# Side-chain edits in a minibinder against a WYL domain-containing protein

The target is a WYL domain-containing protein from Myroides.

Target sequence: MTSNEIFELDTTSICELVGKRFMVSYKEERNGKVESVSRDKKLIALDYTDKQQVNHYIFSDGMQHFKVPHAQLVTMTQL

Starting minibinder sequence: QLVVTISSEETLKEFYAFLVENYGDSMKAEVESGARIVSVEVNFLSDDEGIFIFTFDSGGMFIIVLALKDLPERLRRIVKAKAAAKRSQ

Structure prediction before any mutation:
């Protein structure tokens, strides 16, 4: 599922993703370059704007929570 | 598929305090704008866990999976009481 496809989901469909594990591909800056990285993560929370669009994703690897802005998300594939 | 809604102002303030304490960095826009929770919906996944949908007066939402055991005792009791009342309908 691409970030654009997620952006078009209604709230009910987005809520069904919460609590699931994904292979998450997102943009990350490394050594002055923007690179895509893929990680096995659980989606634990979502933050929506007043325009009913996902603003940020909160993922967990079991040890830490980390925030990915929607603009940096590339794909999420349910494991 | 048990769903309950919480709209008591006192309870919503307690939920806000819990969210700020534990997830304030994750909902920074809501905190910085001074947004208030206007409702909480809990979609239960089991007796012990649910998807919590926090709706703010700004029109934004924060959606999170929480274990009931991780809630402050008073909030846990309120959520469980709402669930019990819903089951008796």
């Amino acid at each position: 599922m691409t970030s654009n496809e997620i952006f078009e989901l209604d709230t009910t469909s987005i809520c069904e993703l919460v609590g699931k594990r994904f292979m998450v591909s997102y943009k990350e800056e490394r050594n002055g370059k923007v690179e895509s990285v893929s990680r096995d993560k659980k989606l634990i929370a979502l933050d929506y704007t007043d325009k009913q669009q996902v603003n940020h994703y909160i993922f967990s690897d079991g040890m830490q929570h980390f925030k990915v802005p929607h603009a940096q998300l590339v794909t999420m594939t349910q494991l | 598929q048990l769903v309950v809604t919480i709209s008591s102002e006192e309870t919503l303030k307690e939920f806000y305090a819990f969210l700020v304490e534990n997830y304030g960095d994750s909902m920074k826009a809501e905190v910085e704008s001074g947004a208030r929770i206007v409702s909480v919906e809990v979609n239960f996944l089991s007796d012990d866990e649910g998807i919590f949908i926090f709706t703010f007066d700004s029109g934004g939402m924060f959606i999170i999976v929480l274990a009931l055991k991780d809630l402050p005792e008073r909030l846990r009791r309120i959520v469980k009481a709402k669930a019990a009342a819903k089951r008796s309908q």

All structures and changes in binding described here are computer predictions, not measurements.

## 1. R87K

Replacing Arg87 with lysine in the binder's third helix is computed to be neutral. Neither side chain makes a lasting contact with the target, and both are positively charged, so the interface has little reason to respond. The starting design remains the reference, the best design so far and the one on which each new edit is made.

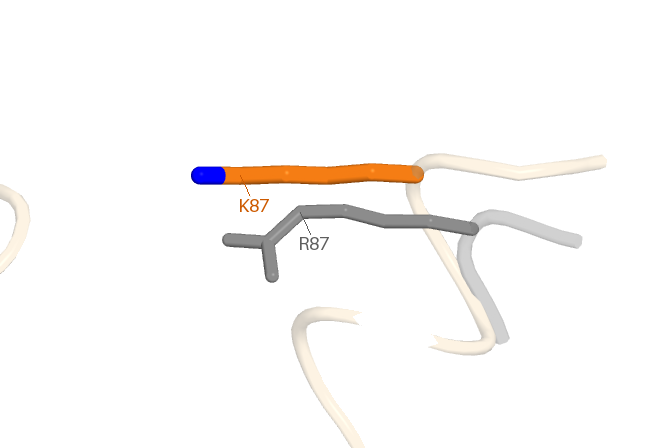
R87K, with the old side chain in gray and the new one in orange; target residues, blue in close-ups, are too distant to appear here. Here and below, any dashes link polar atoms that lie close in one sampled model; only those that persist from model to model count as bonds in the text.

## 2. F62L

F62L, in the binder's fourth strand, is computed to be unfavorable. In the reference, Phe62 rests against the target's Ala45, Leu46, Asp47 and Ile58, all of them strand residues. The leucine variant cannot be placed on the target with confidence, so its contacts are unknown. Leucine is hydrophobic too, but it is smaller and lacks a flat ring, which suggests that nonpolar character alone is not enough here. Phe62 stays.

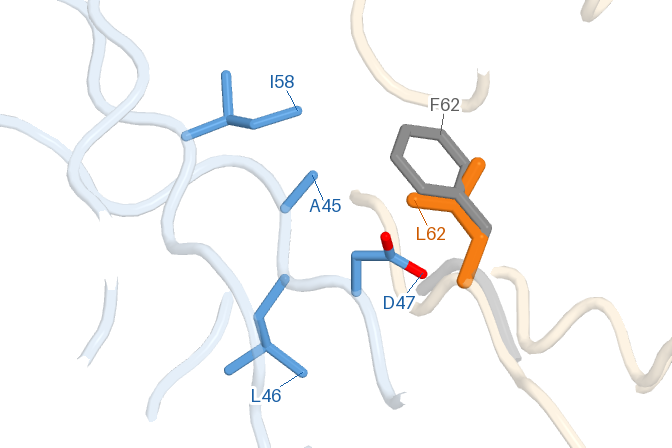
F62L beside the target's Ala45, Leu46, Asp47 and Ile58.

## 3. I53V

Shortening Ile53 to valine in the binder's third strand makes no appreciable difference to predicted binding. Isoleucine sits against the target's Cys15, a helix residue, whereas valine, one carbon smaller, only grazes it. That contact can apparently loosen at little cost, but nothing is gained, and the reference keeps Ile53.

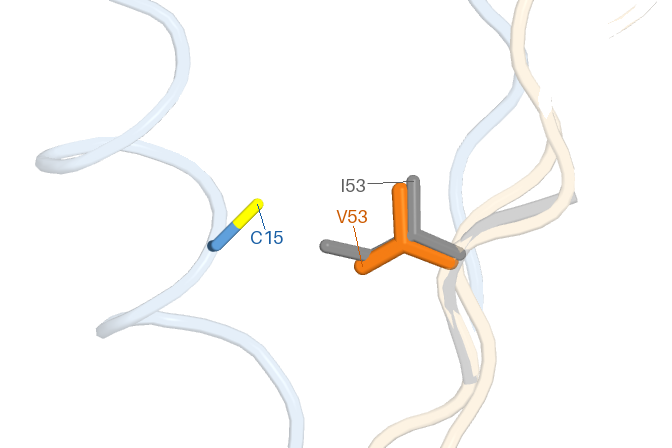
I53V next to the target's Cys15.

## 4. F62H

Histidine in place of the binder's Phe62 is computed to be strongly unfavorable. No reliable bound arrangement emerges to compare with phenylalanine's packing on the target's Ala45, Leu46, Asp47 and Ile58. Histidine does offer a flat ring, but a smaller and much more polar one, which is probably a poor match for this largely nonpolar patch. The edit is dropped.

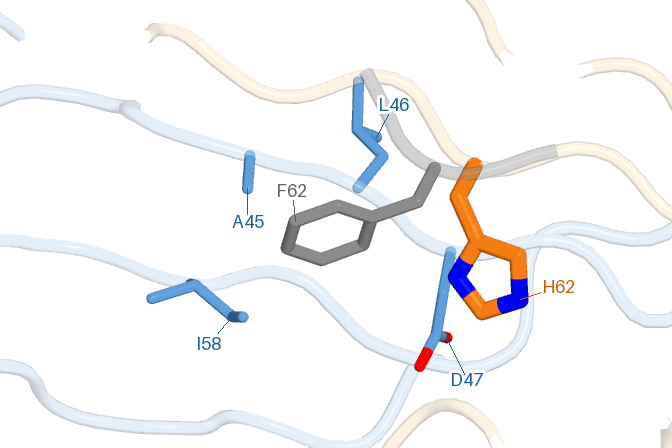
F62H with target residues Ala45, Leu46, Asp47 and Ile58.

## 5. F62Y

The computed effect of F62Y, at the same binder position, is unfavorable. Tyrosine retains the ring that meets the target around Ala45 and Leu46, adding only a hydroxyl group. That group needs room and, if buried, a hydrogen-bond partner, and the site may lack either. This is an inference, since the variant's placement is too uncertain to show its contacts. The reference is unchanged.

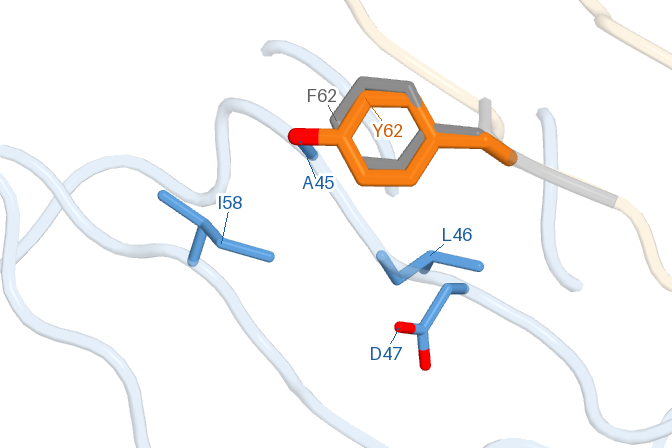
F62Y shown against Ala45, Leu46, Asp47 and Ile58 of the target.

## 6. E30K

E30K reverses a charge in the binder's second helix and is computed to be strongly favorable. Glu30 holds its negative charge near the target's Asp47, which is also negative. Lys30 instead forms a salt bridge with Asp47 and donates a hydrogen bond to the backbone of the target's Tyr48.

Lysine's long, flexible chain ends in a positive amino group that can serve both partners, and these new interactions are the likely source of the gain. This variant becomes the reference, and Lys30 is carried forward.

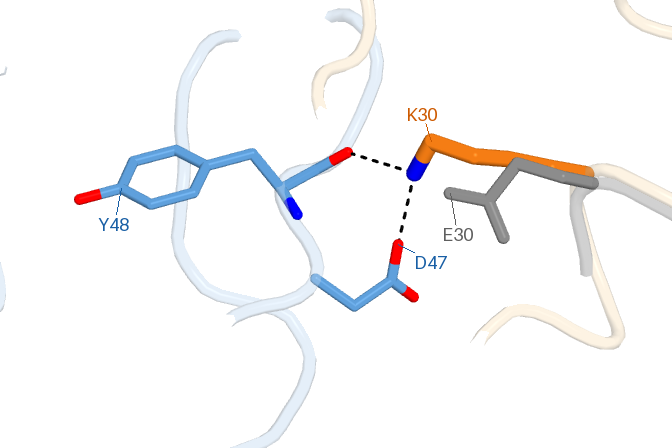
E30K near the target's Asp47 and Tyr48.

## 7. I63K

Putting lysine in place of Ile63, in the binder's fourth strand, is computed to be highly unfavorable. Ile63 shares a backbone hydrogen bond with the target's Leu46 and leans on its Tyr48. Lys63 preserves both contacts and also reaches the target's Cys15. Nearby, however, the binder's Ile51 and Ile53 both come away from Cys15, and its Phe62 loses contact with Leu46.

A charged group probably unsettles this nonpolar cluster, where it would have to give up some of its surrounding water. An edited residue can gain a contact while its neighbors lose theirs, so the whole site deserves inspection. Ile63 is retained.

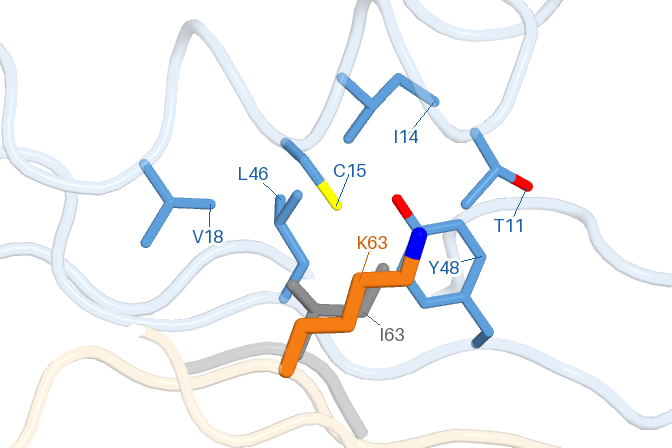
I63K among the target's Thr11, Ile14, Cys15, Val18, Leu46 and Tyr48.

## 8. I51V

For I51V, in the binder's third strand, the computed result is neutral. Valine meets the target's Cys15 and Val18 just as isoleucine does. Both side chains are hydrophobic and branch at the beta carbon, next to the backbone, so valine plausibly preserves the part of the shape that matters. The reference keeps Ile51.

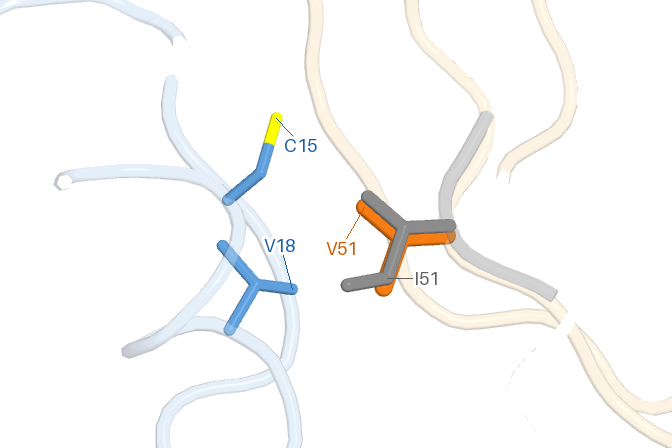
I51V alongside target residues Cys15 and Val18.

## 9. M61S

Changing Met61 to serine in the binder's fourth strand is computed to be unfavorable. Met61 engages the target's Tyr48 in two ways, through a hydrogen bond between their backbones and through side-chain packing. Ser61 keeps the hydrogen bond but loses the packing. The penalty suggests that methionine's long nonpolar side chain adds something that backbone pairing alone cannot supply. The edit is not kept.

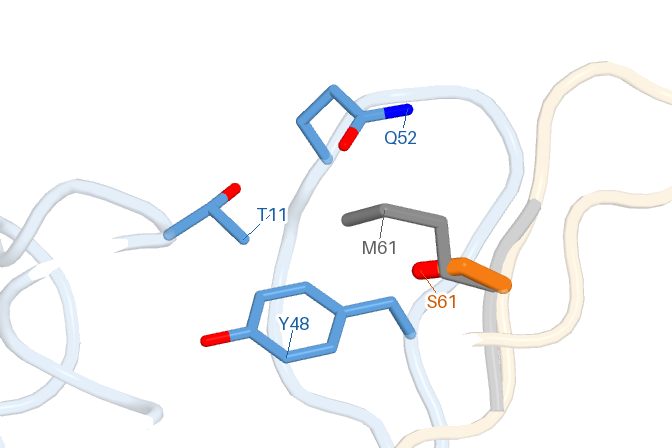
M61S with the target's Thr11, Tyr48 and Gln52.

## 10. L45K

L45K, in the binder's second strand, is computed to be favorable. Leu45 has no persistent contact with the target, and Lys45 only brushes the target's Cys15, so the contacts do not explain the improvement. A charged side chain may suit a position at the rim of the interface better than a hydrophobic one, but that is conjecture. The variant becomes the reference, which now carries both E30K and L45K.

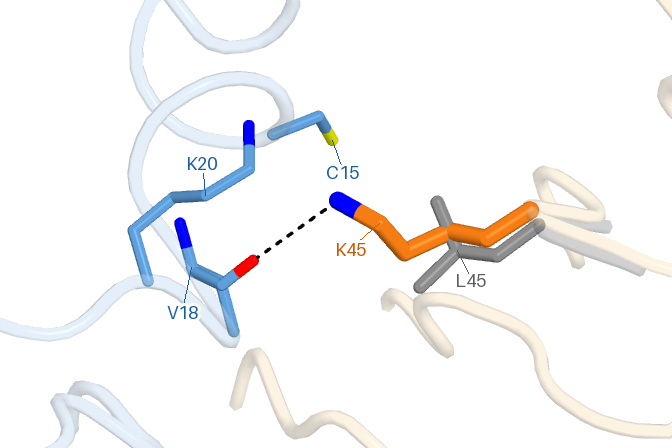
L45K near Cys15, Val18 and Lys20 of the target.

## 11. G60T

Threonine at Gly60, in the binder's fourth strand, is computed to be an unfavorable edit. Glycine lightly touches the target's Tyr48, Thr49, Asp50 and Gln52, where a strand gives way to a loop. Threonine presses more closely on Thr49 and Asp50, yet the added contact brings no predicted benefit. Having no side chain, glycine allows close approaches and backbone angles that are difficult for a branched residue, and either property could matter here. Gly60 remains.

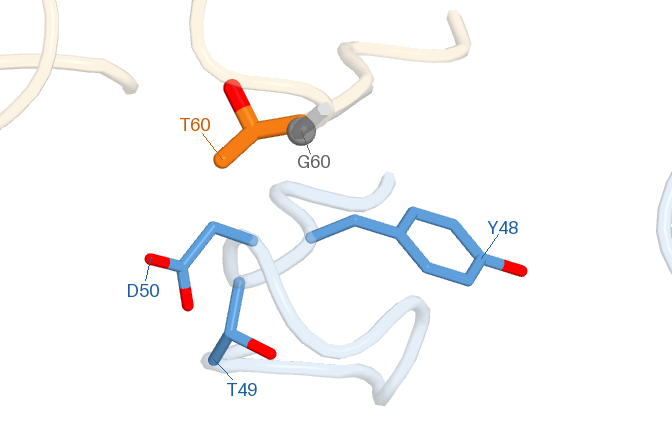
G60T beside the target's Tyr48, Thr49 and Asp50.

## 12. I51L

Exchanging the binder's Ile51 for its isomer leucine is computed to be strongly unfavorable. Leu51 still lies against the target's Cys15 and Val18, but the packing around it shifts. The binder's Ile63 gains contact with Cys15 while its Ile53 loses it, and the binder's Val65 parts from the target's Gly19.

Leucine branches one carbon farther from the backbone than isoleucine does. Since valine is tolerated here, the likely requirement is a beta-branched shape that fits among its neighbors. The reference stands.

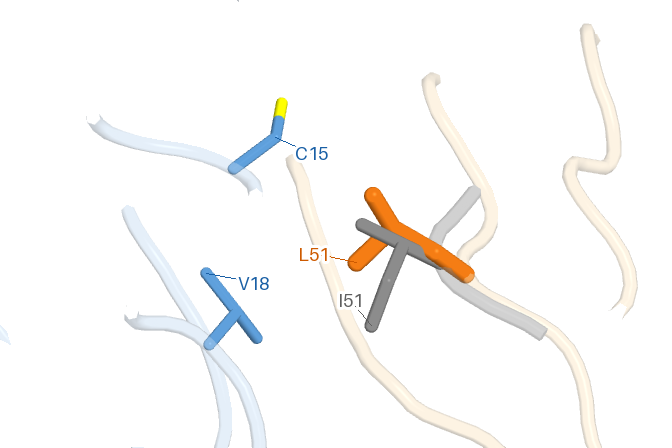
I51L with the target's Cys15 and Val18.

## 13. S26K

With S26K, in the binder's first helix, computed binding is essentially unchanged. Ser26 touches the target's Ile58. Lysine keeps that contact, extends along the target's His65 and Lys67, and makes a backbone hydrogen bond with its His56. The longer contact list gives no advantage, perhaps because restraining a flexible side chain near another positive charge offsets the gain. Ser26 stays in the reference.

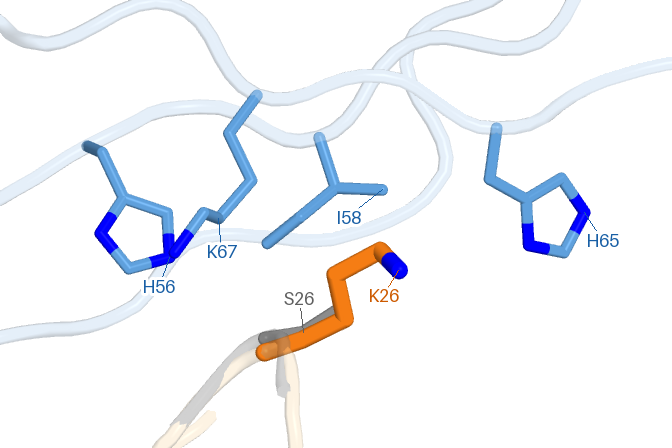
S26K among target residues His56, Ile58, His65 and Lys67.

## 14. K30A

Trimming the binder's Lys30 to alanine is computed to be very unfavorable. The salt bridge to the target's Asp47 and the hydrogen bond to its Tyr48 backbone both vanish, and alanine forms no stable contact in their place. Because alanine is uncharged, this variant helps to interpret E30K: lysine appears to contribute through its own interactions, beyond simply removing a negative charge. Lys30 is kept.

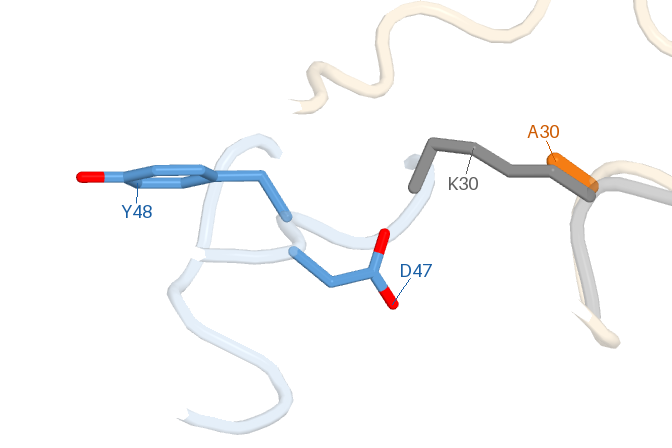
K30A next to the target's Asp47 and Tyr48.

## 15. F62R

Arginine in place of the binder's Phe62 is computed to be unfavorable by a wide margin. In the current reference, the phenyl ring covers the target's Ala45, Leu46 and Asp47. Arg62 trades that packing for a salt bridge with Asp47. Elsewhere, the binder's Lys30 loses its hydrogen bond to the target's Tyr48, binder Asp25 loses its backbone hydrogen bond with target Lys67, and binder Ile51 separates from target Val18.

The salt bridge seems a poor exchange for the ring's nonpolar fit, and arginine may also compete with Lys30 for the same acidic partner. The edit is discarded.

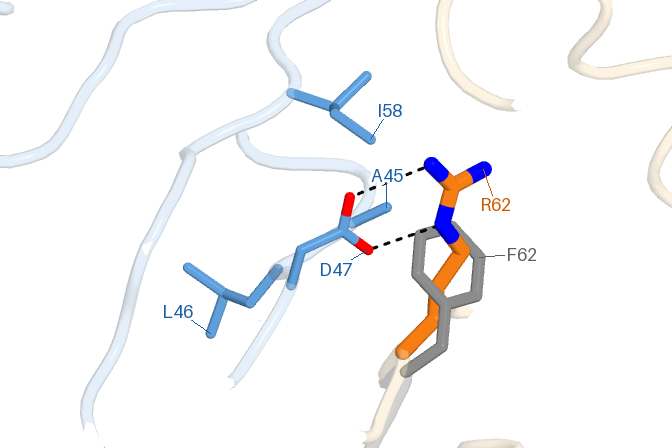
F62R facing the target's Ala45, Leu46, Asp47 and Ile58.

## 16. K30D

K30D, in the binder's second helix, is computed to be unfavorable. Aspartate gives up lysine's salt bridge and hydrogen bond and sets a negative charge near the target's Asp47, while the binder's Phe62 gains contact with the target's Ile58. Losing lysine's interactions would account for both this penalty and that of K30A. Charge alone does not explain why aspartate costs less than alanine, although the added Phe62 packing might compensate in part. The reference retains Lys30.

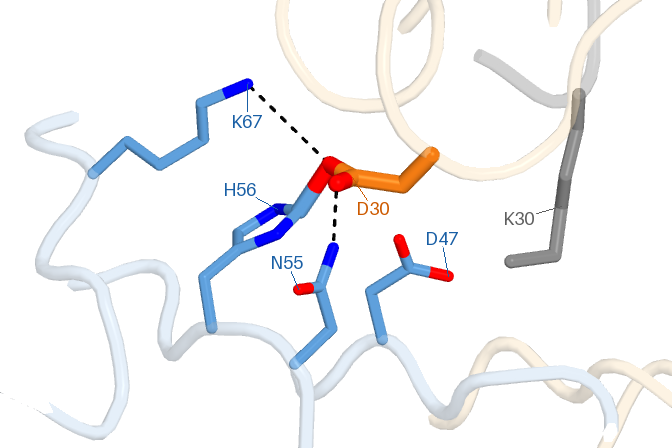
K30D, with the earlier binder overlaid on the new pose, near the target's Asp47, Asn55, His56 and Lys67.

## The final design

The best design in the series is variant 10, which combines E30K and L45K. Its predicted binding is far more favorable than that of the starting design, and its interface is modelled with confidence.

Final sequence: QLVVTISSEETLKEFYAFLVENYGDSMKAKVESGARIVSVEVNFKSDDEGIFIFTFDSGGMFIIVLALKDLPERLRRIVKAKAAAKRSQ

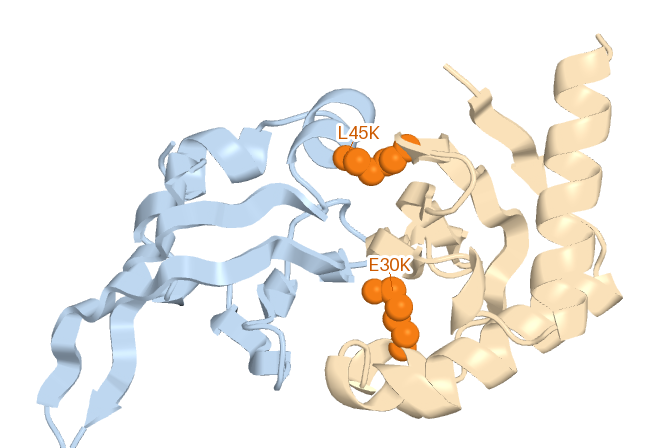
The final complex, with the target in pale blue, the binder in pale orange and the side chains changed by E30K and L45K as orange spheres.

## What this target wants from a binder

The predictions favor a binder strand that pairs with the target's strand from Ile44 to Tyr48. The binder's Met61, Ile63 and Val65 form backbone hydrogen bonds with the target's Tyr48, Leu46 and Ile44, respectively, and nonpolar side chains reinforce the pairing. Along this binder strand, the preferred residues are glycine at 60, a long hydrophobic residue such as methionine at 61, phenylalanine at 62 and a nonpolar residue such as isoleucine at 63. Ile64 and Val65 also pack against the target, but no variant tests them.

Beside the strand, the predictions favor beta-branched hydrophobic residues at binder positions 51 and 53, facing the target around Cys15, with valine tolerated at either one singly. The largest computed gain comes from lysine at binder position 30, where it reaches the target's Asp47 and the Tyr48 backbone. Lysine at binder position 45 also helps, for less clear reasons, while lysine at 26 or 87 makes little difference.

The binder edits to avoid, by these predictions, are alanine or an acidic residue at 30, leucine at 51, threonine at 60, serine at 61, and leucine, tyrosine or histidine at 62. Positive charge needs careful placement: it is favored when it reaches the target's Asp47 from the binder's second helix, and strongly disfavored when it replaces the nonpolar side chains at binder positions 62 and 63.